The target is an Hpt domain-containing protein from Limnobacter.

Target sequence: MLYDPTEALTRIDNDLELLKMLIGVYLNERETYAHRLTKAYSAADWVELGNAAHNVKGASATIGLEMVREIAETLEKTCRTAPNVPSDKDIQSFQFLYEKLMDRLKQCESAMNQWLSGH

Starting binder sequence: MARARRALDQFEPILDFLAPALRRRRERGGPESFVRDPINVIRDMLRNSAGSFSEAIRQAVEILLRLQ

Folding the sequences together gives this model.
């Protein structure tokens, strides 16, 4: 999975050092993102799961981490459009997207470190 | 002013990204390192077109990274 922050860099006037610092913040916060998601999912709190996904989406977008942002957006939308009493199919979708997002959160560190080593 | 508003629009997503981490650090202590709410200081600088937006954001990020 590749990390390409080219578009994110243009939004901050190509300030490479600032982007590197923002990546550092993201990596330091990653465990907090994962914990909030797991807590919501384990409690079957689908509204909170959508809110946690929204936060991850925004943070990932800021540093151009598309591999995480896209799944976070999908999970957020899925949670927000489901009925108040979700169907079994809705819950299966929450589970699939939650697990995929958690996996992408684990994978993103190596992708970002690989980018950092070449810049 | 249009310049100040454009700068605020450019950096508002970064401030939104930093805010939860900065608030969490403030809650954990370090009263001298958080005498002021860093996000509100940055917003005031952006609103008043004072100083470098990049430098204010760098200072906020340096506070966060010091926790590591």
């Amino acid at each position: 999975m590749l990390y390409d922050p080219t578009e994110a860099l243009t939004r901050i006037d190509n300030d490479l050092e600032l982007l590197k610092m923002l990546i550092g913040v993201y990596l330091n916060e990653r465990e907090t993102y994962a914990h909030r998601l797991t807590k919501a999912y384990s409690a079957a709190d689908w509204v909170e799961l959508g809110n946690a996904a929204h936060n991850v989406k925004g943070a990932s977008a800021t540093i151009g981490l598309e591999m995480v942002r896209e799944i976070a957006e999908t999970l957020e939308k899925t949670c927000r459009t489901a009925p108040n009493v979700p169907s079994d199919k809705d819950i299966q979708s929450f589970q699939f997207l939650y697990e995929k997002l958690m996996d992408r959160l684990k994978q993103c560190e190596s992708a970002m470190n690989q980018w950092l080593s070449g810049h | 002013m249009a310049r100040a508003r454009r700068a605020l629009d450019q950096f508002e997503p970064i401030l939104d990204f930093l805010a939860p981490a900065l608030r969490r650090r403030r809650e954990r202590g370090g009263p001298e390192s958080f005498v002021r709410d860093p996000i509100n200081v940055i917003r005031d600088m952006l609103r008043n077109s004072a100083g470098s937006f990049s430098e204010a954001i760098r200072q906020a990020v340096e506070i966060l990274l010091r926790l590591q």

All structures and effects described here are computed predictions rather than experimental measurements.

## Round 1

Two replacements in the starting binder, F to W at position 17 and I to W at position 57, are predicted to be very damaging. In the parent, F17 on helix 1 nestles among target L22, V25, Y26, A59 and T62, and I57 on helix 4 meets target L18. The variant cannot be placed reliably, and tryptophan may be too bulky at either site.

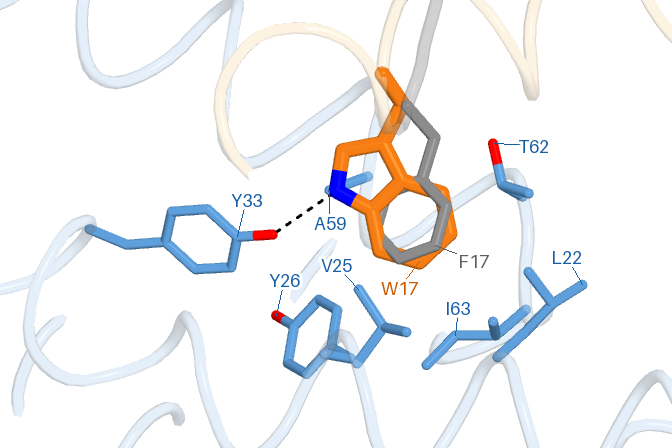
F to W at binder position 17 near target L22, V25, Y26, A59 and T62, with the old side chain gray, the new one orange and target residues blue. The close-ups each come from a single predicted structure, whose polar contacts are dashed; the discussion ignores those that don't recur across predictions.

## Round 2

With V to M at position 61 and L to K at position 65, the modelled interaction gets weaker. Both original helix 4 residues lie against target M21 and V25, and binder L65 also reaches target G24. The new arrangement is uncertain, but a longer side chain and a charge could each disturb this nonpolar patch.

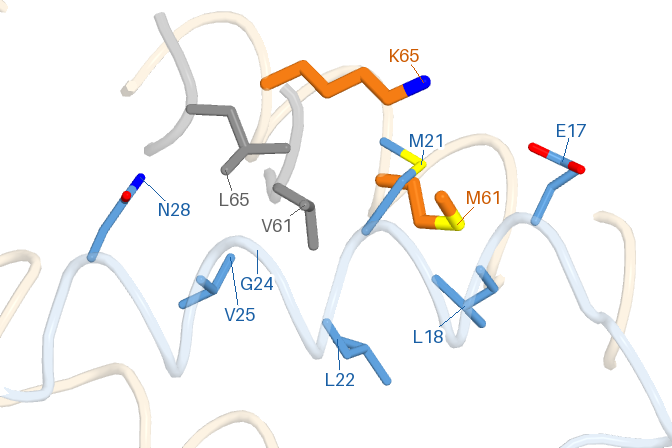
V to M at 61 and L to K at 65, overlaid on the parent's pose near target M21, G24 and V25.

## Round 3

Combining R to I at position 58 with V to M at position 61 is predicted to diminish binding sharply. Binder R58 and V61 both rest on target M21 in the parent, and no dependable pose emerges without them. Methionine at 61 is shared with round 2, which makes it a suspect, though it is not tested alone.

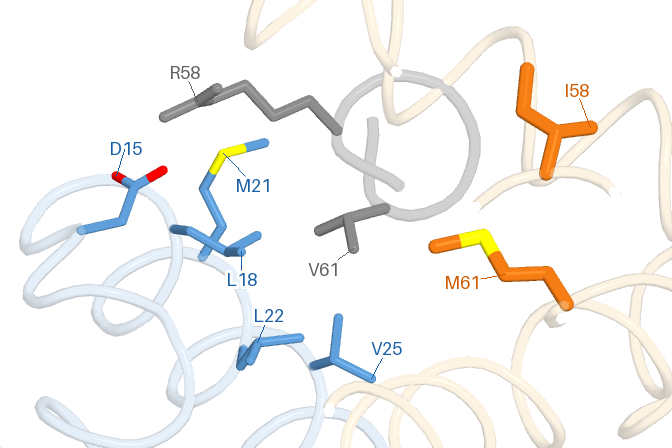
R to I at 58 and V to M at 61, overlaid on the parent's pose near target L18, M21 and V25.

## Round 4

The replacements F to V at position 17, V to I at position 61 and Q to R at position 68 are predicted to be very harmful. The binding geometry is unresolved. Valine probably cannot span the surface covered by binder F17, while isoleucine adds bulk beside target M21 and V25. The parent's terminal Q68 has no consistent partner on the target.

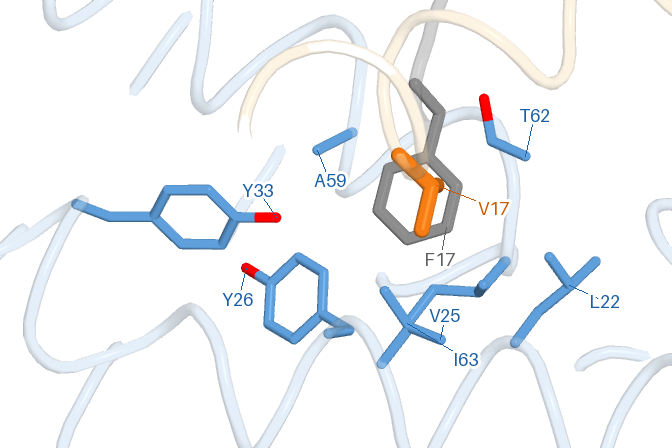
F to V at 17, with target L22, V25, Y26, A59 and T62.

## Round 5

For F to V at position 17 and V to I at position 61 alone, predicted binding is weaker than the parent's. Again there is no reliable pose, and losing the ring or crowding target M21 and V25 could be responsible. The loss is smaller than in round 4, suggesting that arginine at 68 adds harm in this background, for reasons the contacts do not reveal.

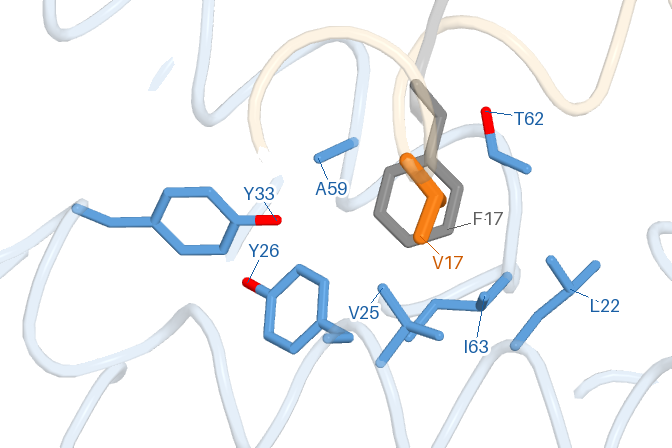
F to V at 17, beside target L22, V25, Y26 and T62.

## Round 6

Changing Q to N at position 10, F to Y at position 17 and L to I at position 18 is predicted to be harmful. Binder Y17 keeps the ring's packing and adds hydrogen bonds to target L22 and Y26. The shorter N10 still bonds to the backbone of target R11 but loses target D13. Binder I18 gives up target V25 and only grazes target L22. These losses may outweigh the new bonds, or the hydroxyl may be costly to bury.

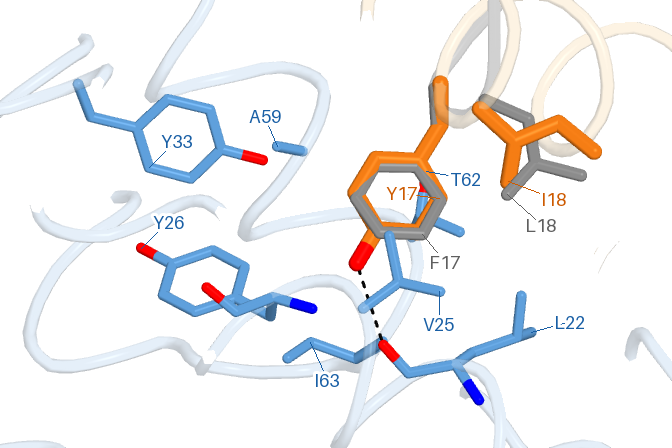
F to Y at 17 and L to I at 18, with target L22, V25, Y26 and T62.

## Round 7

When F to Y at position 17 accompanies P to L at position 20, the modelled interaction gets much weaker. The parent's P20 only brushes target N55, and the variant's contacts cannot be assigned. Tyrosine permits a defined pose in round 6, so removing proline may contribute, perhaps by altering the shape of helix 1.

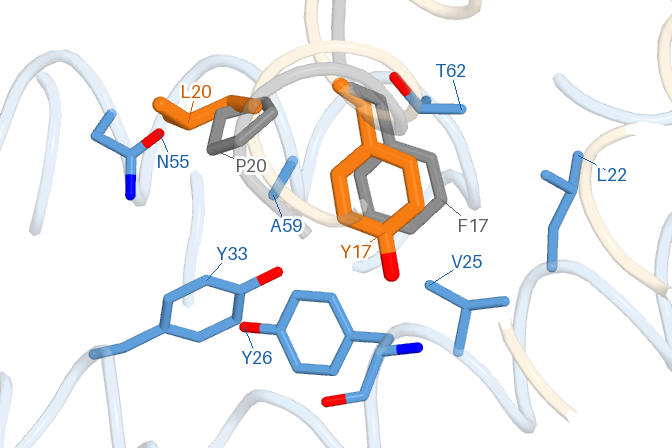
F to Y at 17 and P to L at 20, with target L22, Y26, N55 and T62.

## Round 8

Together, L to F at position 18, E to K at position 62 and L to I at position 65 are predicted to be highly damaging. In the parent, binder L18 meets target V25, E62 meets target M21, and L65 touches both. No trustworthy pose remains. Reshaping the leucines may spoil their fit, but the charge reversal could also matter.

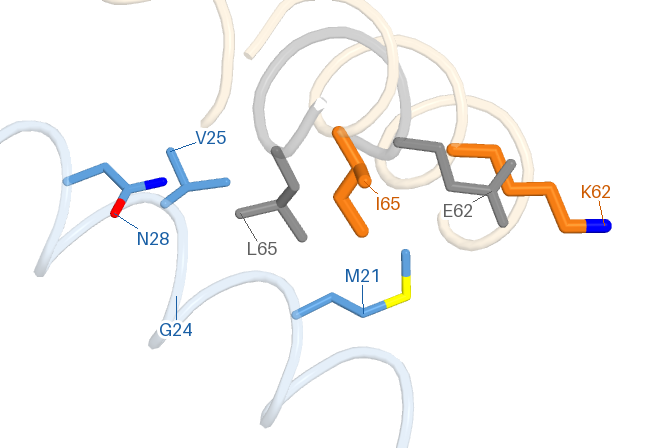
E to K at 62 and L to I at 65, overlaid on the parent's pose near target M21, G24 and V25.

## Round 9

The pair A to P at position 21 and R to Q at position 58 is predicted to be tolerated, with essentially no change. Binder P21 lies against target E29 as alanine does, and Q58 retains the contact with target M21. That contact apparently needs no positive charge. With no gain, the starting design remains the parent.

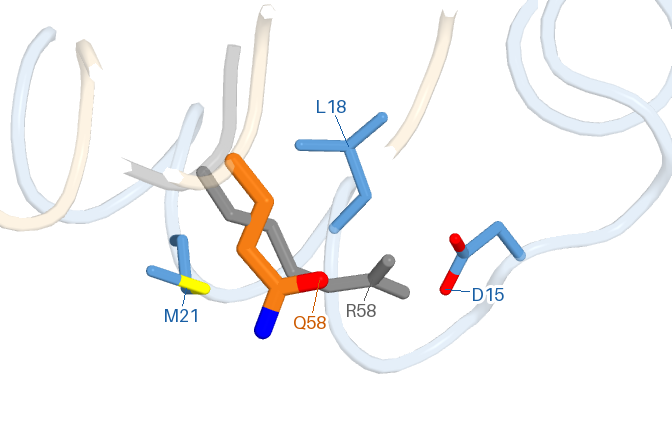
R to Q at 58, with target D15, L18 and M21.

## Round 10

Replacing I to M at position 14, R to Q at position 24 and V to F at position 61 is predicted to diminish binding greatly. The pose is undetermined. Neutral glutamine cannot reproduce the salt bridge from binder R24 to target E29, and phenylalanine may crowd target M21 and V25. Methionine could also upset the fit that binder I14 has against target L22.

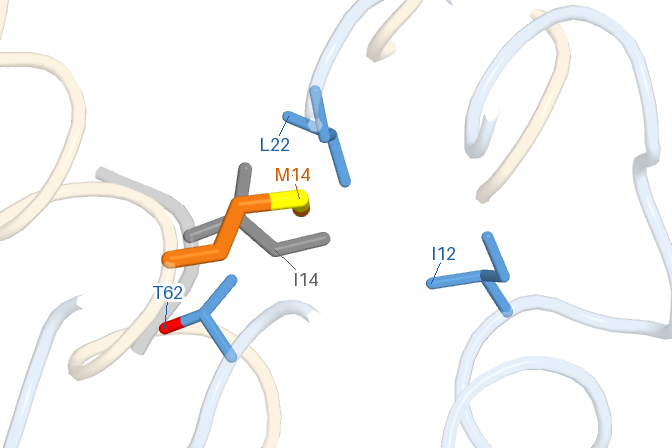
I to M at 14, with target I12, L22 and T62.

## Round 11

With L to E at position 18, A to V at position 21 and Q to M at position 68, predicted binding is far weaker. The variant has no credible placement. Glutamate puts a charge where binder L18 covers nonpolar target V25, a plausible penalty, and branched valine may fit poorly where binder A21 meets target E29.

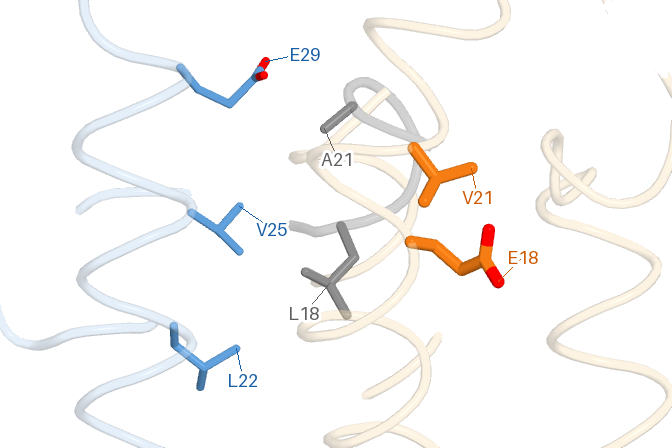
L to E at 18 and A to V at 21, overlaid on the parent's pose near target L22, V25 and E29.

## Round 12

The set L to G at position 46, V to A at position 61 and L to I at position 64 is predicted to be advantageous. Binder A61 keeps target M21 but releases target V25, which I64 continues to cover. Binder I14 gains contact with target T62, while position 46 on helix 3 has no lasting target contact before or after. Less bulk at 61 may let the helices settle better, although no replacement is isolated. This variant becomes the parent.

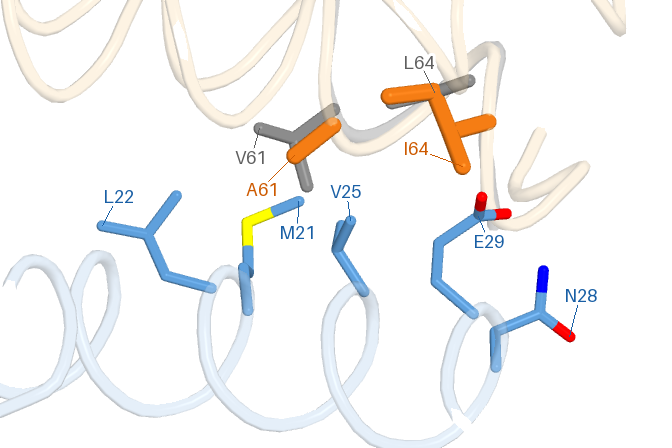
V to A at 61 and L to I at 64, with target M21, L22 and V25.

## Round 13

Introducing P to Q at position 13 and S to T at position 54 is predicted to boost binding. Position 13 only skims target T62 either way. Serine at 54 grazes target D15 and L18, whereas threonine packs against target I12 and L18, plausibly through its extra methyl group.

Binder L18 also gains target L22. The backbone hydrogen bond from binder Q10 to target R11 disappears, as do contacts of binder I14 with target L22 and binder L65 with target G24. Both replacements are carried forward.

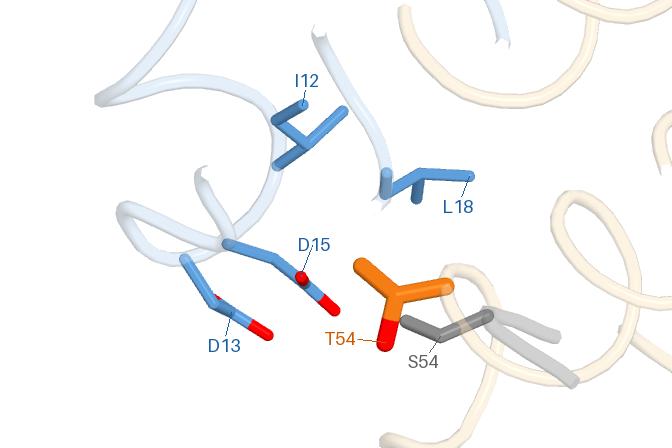
S to T at 54, with target I12, D13, D15 and L18.

## Round 14

After L to V at position 18 and L to S at position 65, the modelled interaction gets far weaker. The parent's L18 covers target L22 and V25, and its L65 covers target M21 and V25. The variant's pose is uncertain, but shorter side chains would probably leave this hydrophobic surface poorly covered.

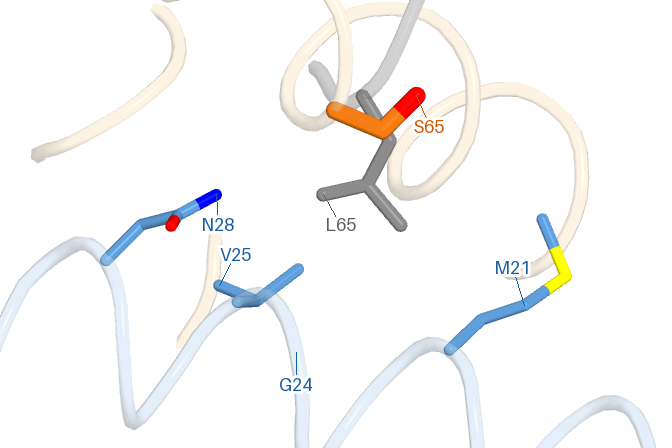
L to S at 65, with target M21, G24, V25 and N28.

## Round 15

The combination of P to N at position 20 and I to Y at position 57 is predicted to be very harmful. Binder N20 trades proline's glancing contact with target E29 for a hydrogen bond to target N55, and Y57 reaches target I12 as well as L18. Binder L65 regains target G24, and Q68 bonds to target N28. Binder L18 does lose target V25, but the contacts do not readily explain so large a decline.

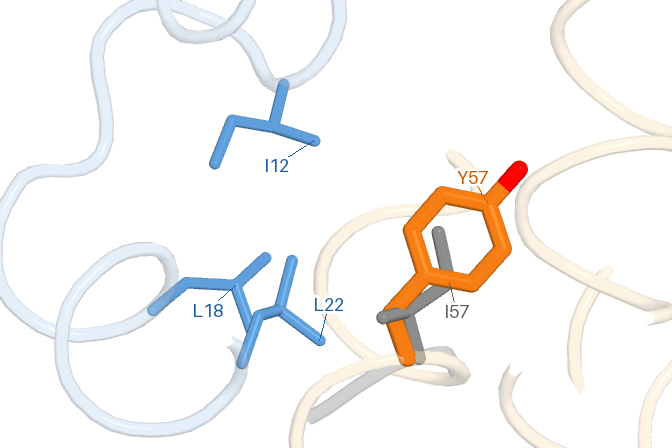
I to Y at 57, with target I12, L18 and L22.

## Round 16

Making the replacements I to M at position 57 and A to P at position 61 is predicted to be severely damaging. The new residues still touch target L18 and M21, respectively, but the binder shifts. Its T54 leaves target I12 and L18, its I14 trades target T62 for L22, and its Q10 bonds to target R11. Proline lacks a backbone amide hydrogen and may distort helix 4.

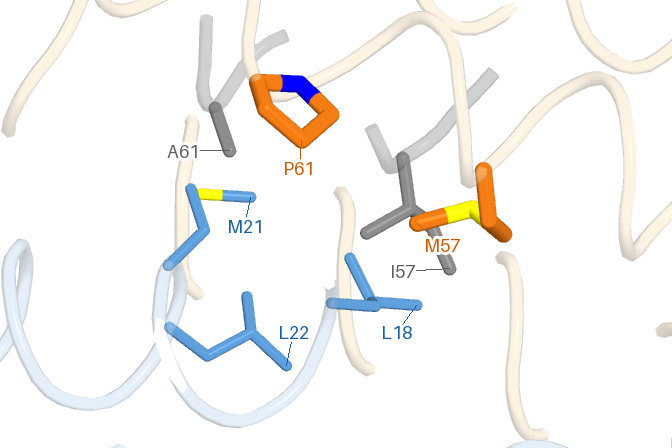
I to M at 57 and A to P at 61, with target L18, M21 and L22.

## Round 17

With A to D at position 4 and I to T at position 57, predicted binding is stronger. Position 4, in a loop, makes no persistent target contact in either form. Binder T57 keeps target L18 and adds target L22, which binder L18 releases. Binder T54 exchanges its packing on target I12 and L18 for a hydrogen bond to target D13. The smaller residue at 57 may permit this rearrangement, though a contribution from binder D4 cannot be excluded. Both replacements are kept.

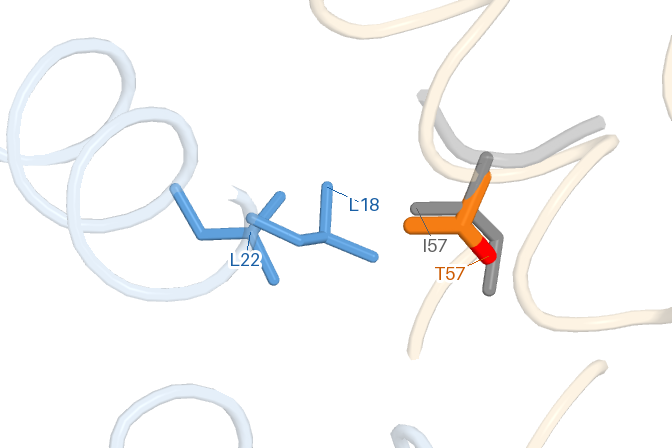
I to T at 57, with target L18 and L22.

## Final design and target preferences

The best design combines the replacements from rounds 12, 13 and 17. Its predicted binding is far stronger than the starting design's, and its interface is modelled with confidence.

Final binder sequence: MARDRRALDQFEQILDFLAPALRRRRERGGPESFVRDPINVIRDMGRNSAGSFTEATRQAAEIILRLQ

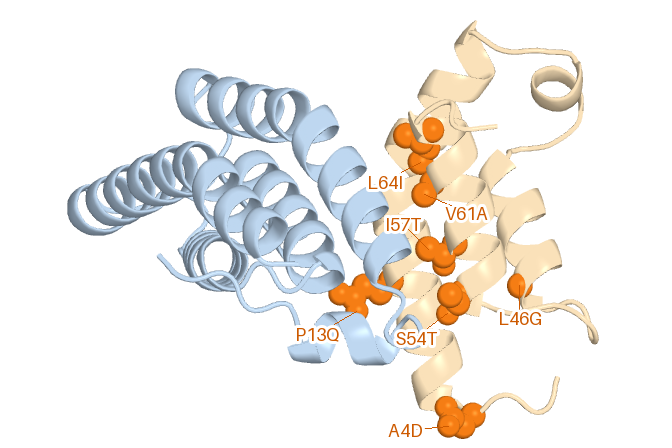
The final complex, with the target pale blue, the binder pale orange and side chains that differ from the start as orange spheres.

Because replacements come in groups, preferences at single positions are inferences. On binder helix 1, the predictions favor phenylalanine at 17 against target L22, V25, Y26, A59 and T62, supported by isoleucine at 14 on target T62. They also favor keeping leucine at 18, even though its direct contacts fade in the final model.

On helix 4, they favor compact residues: threonine at 57 against target L18 and L22, and alanine at 61 against target M21. Binder I64 and L65 supply larger aliphatic side chains over target V25, while L65, E62 and the nearby L67 cover target M21.

Polar partners border this hydrophobic center. Binder R24 forms a salt bridge with target E29, R58 forms one with target D15, and T54 hydrogen-bonds to target D13.

The predictions argue against changing the ring at 17, enlarging 57 or 61, placing proline at 61, and putting short or charged residues at 18 or 65. Extra contacts alone do not ensure stronger predicted binding.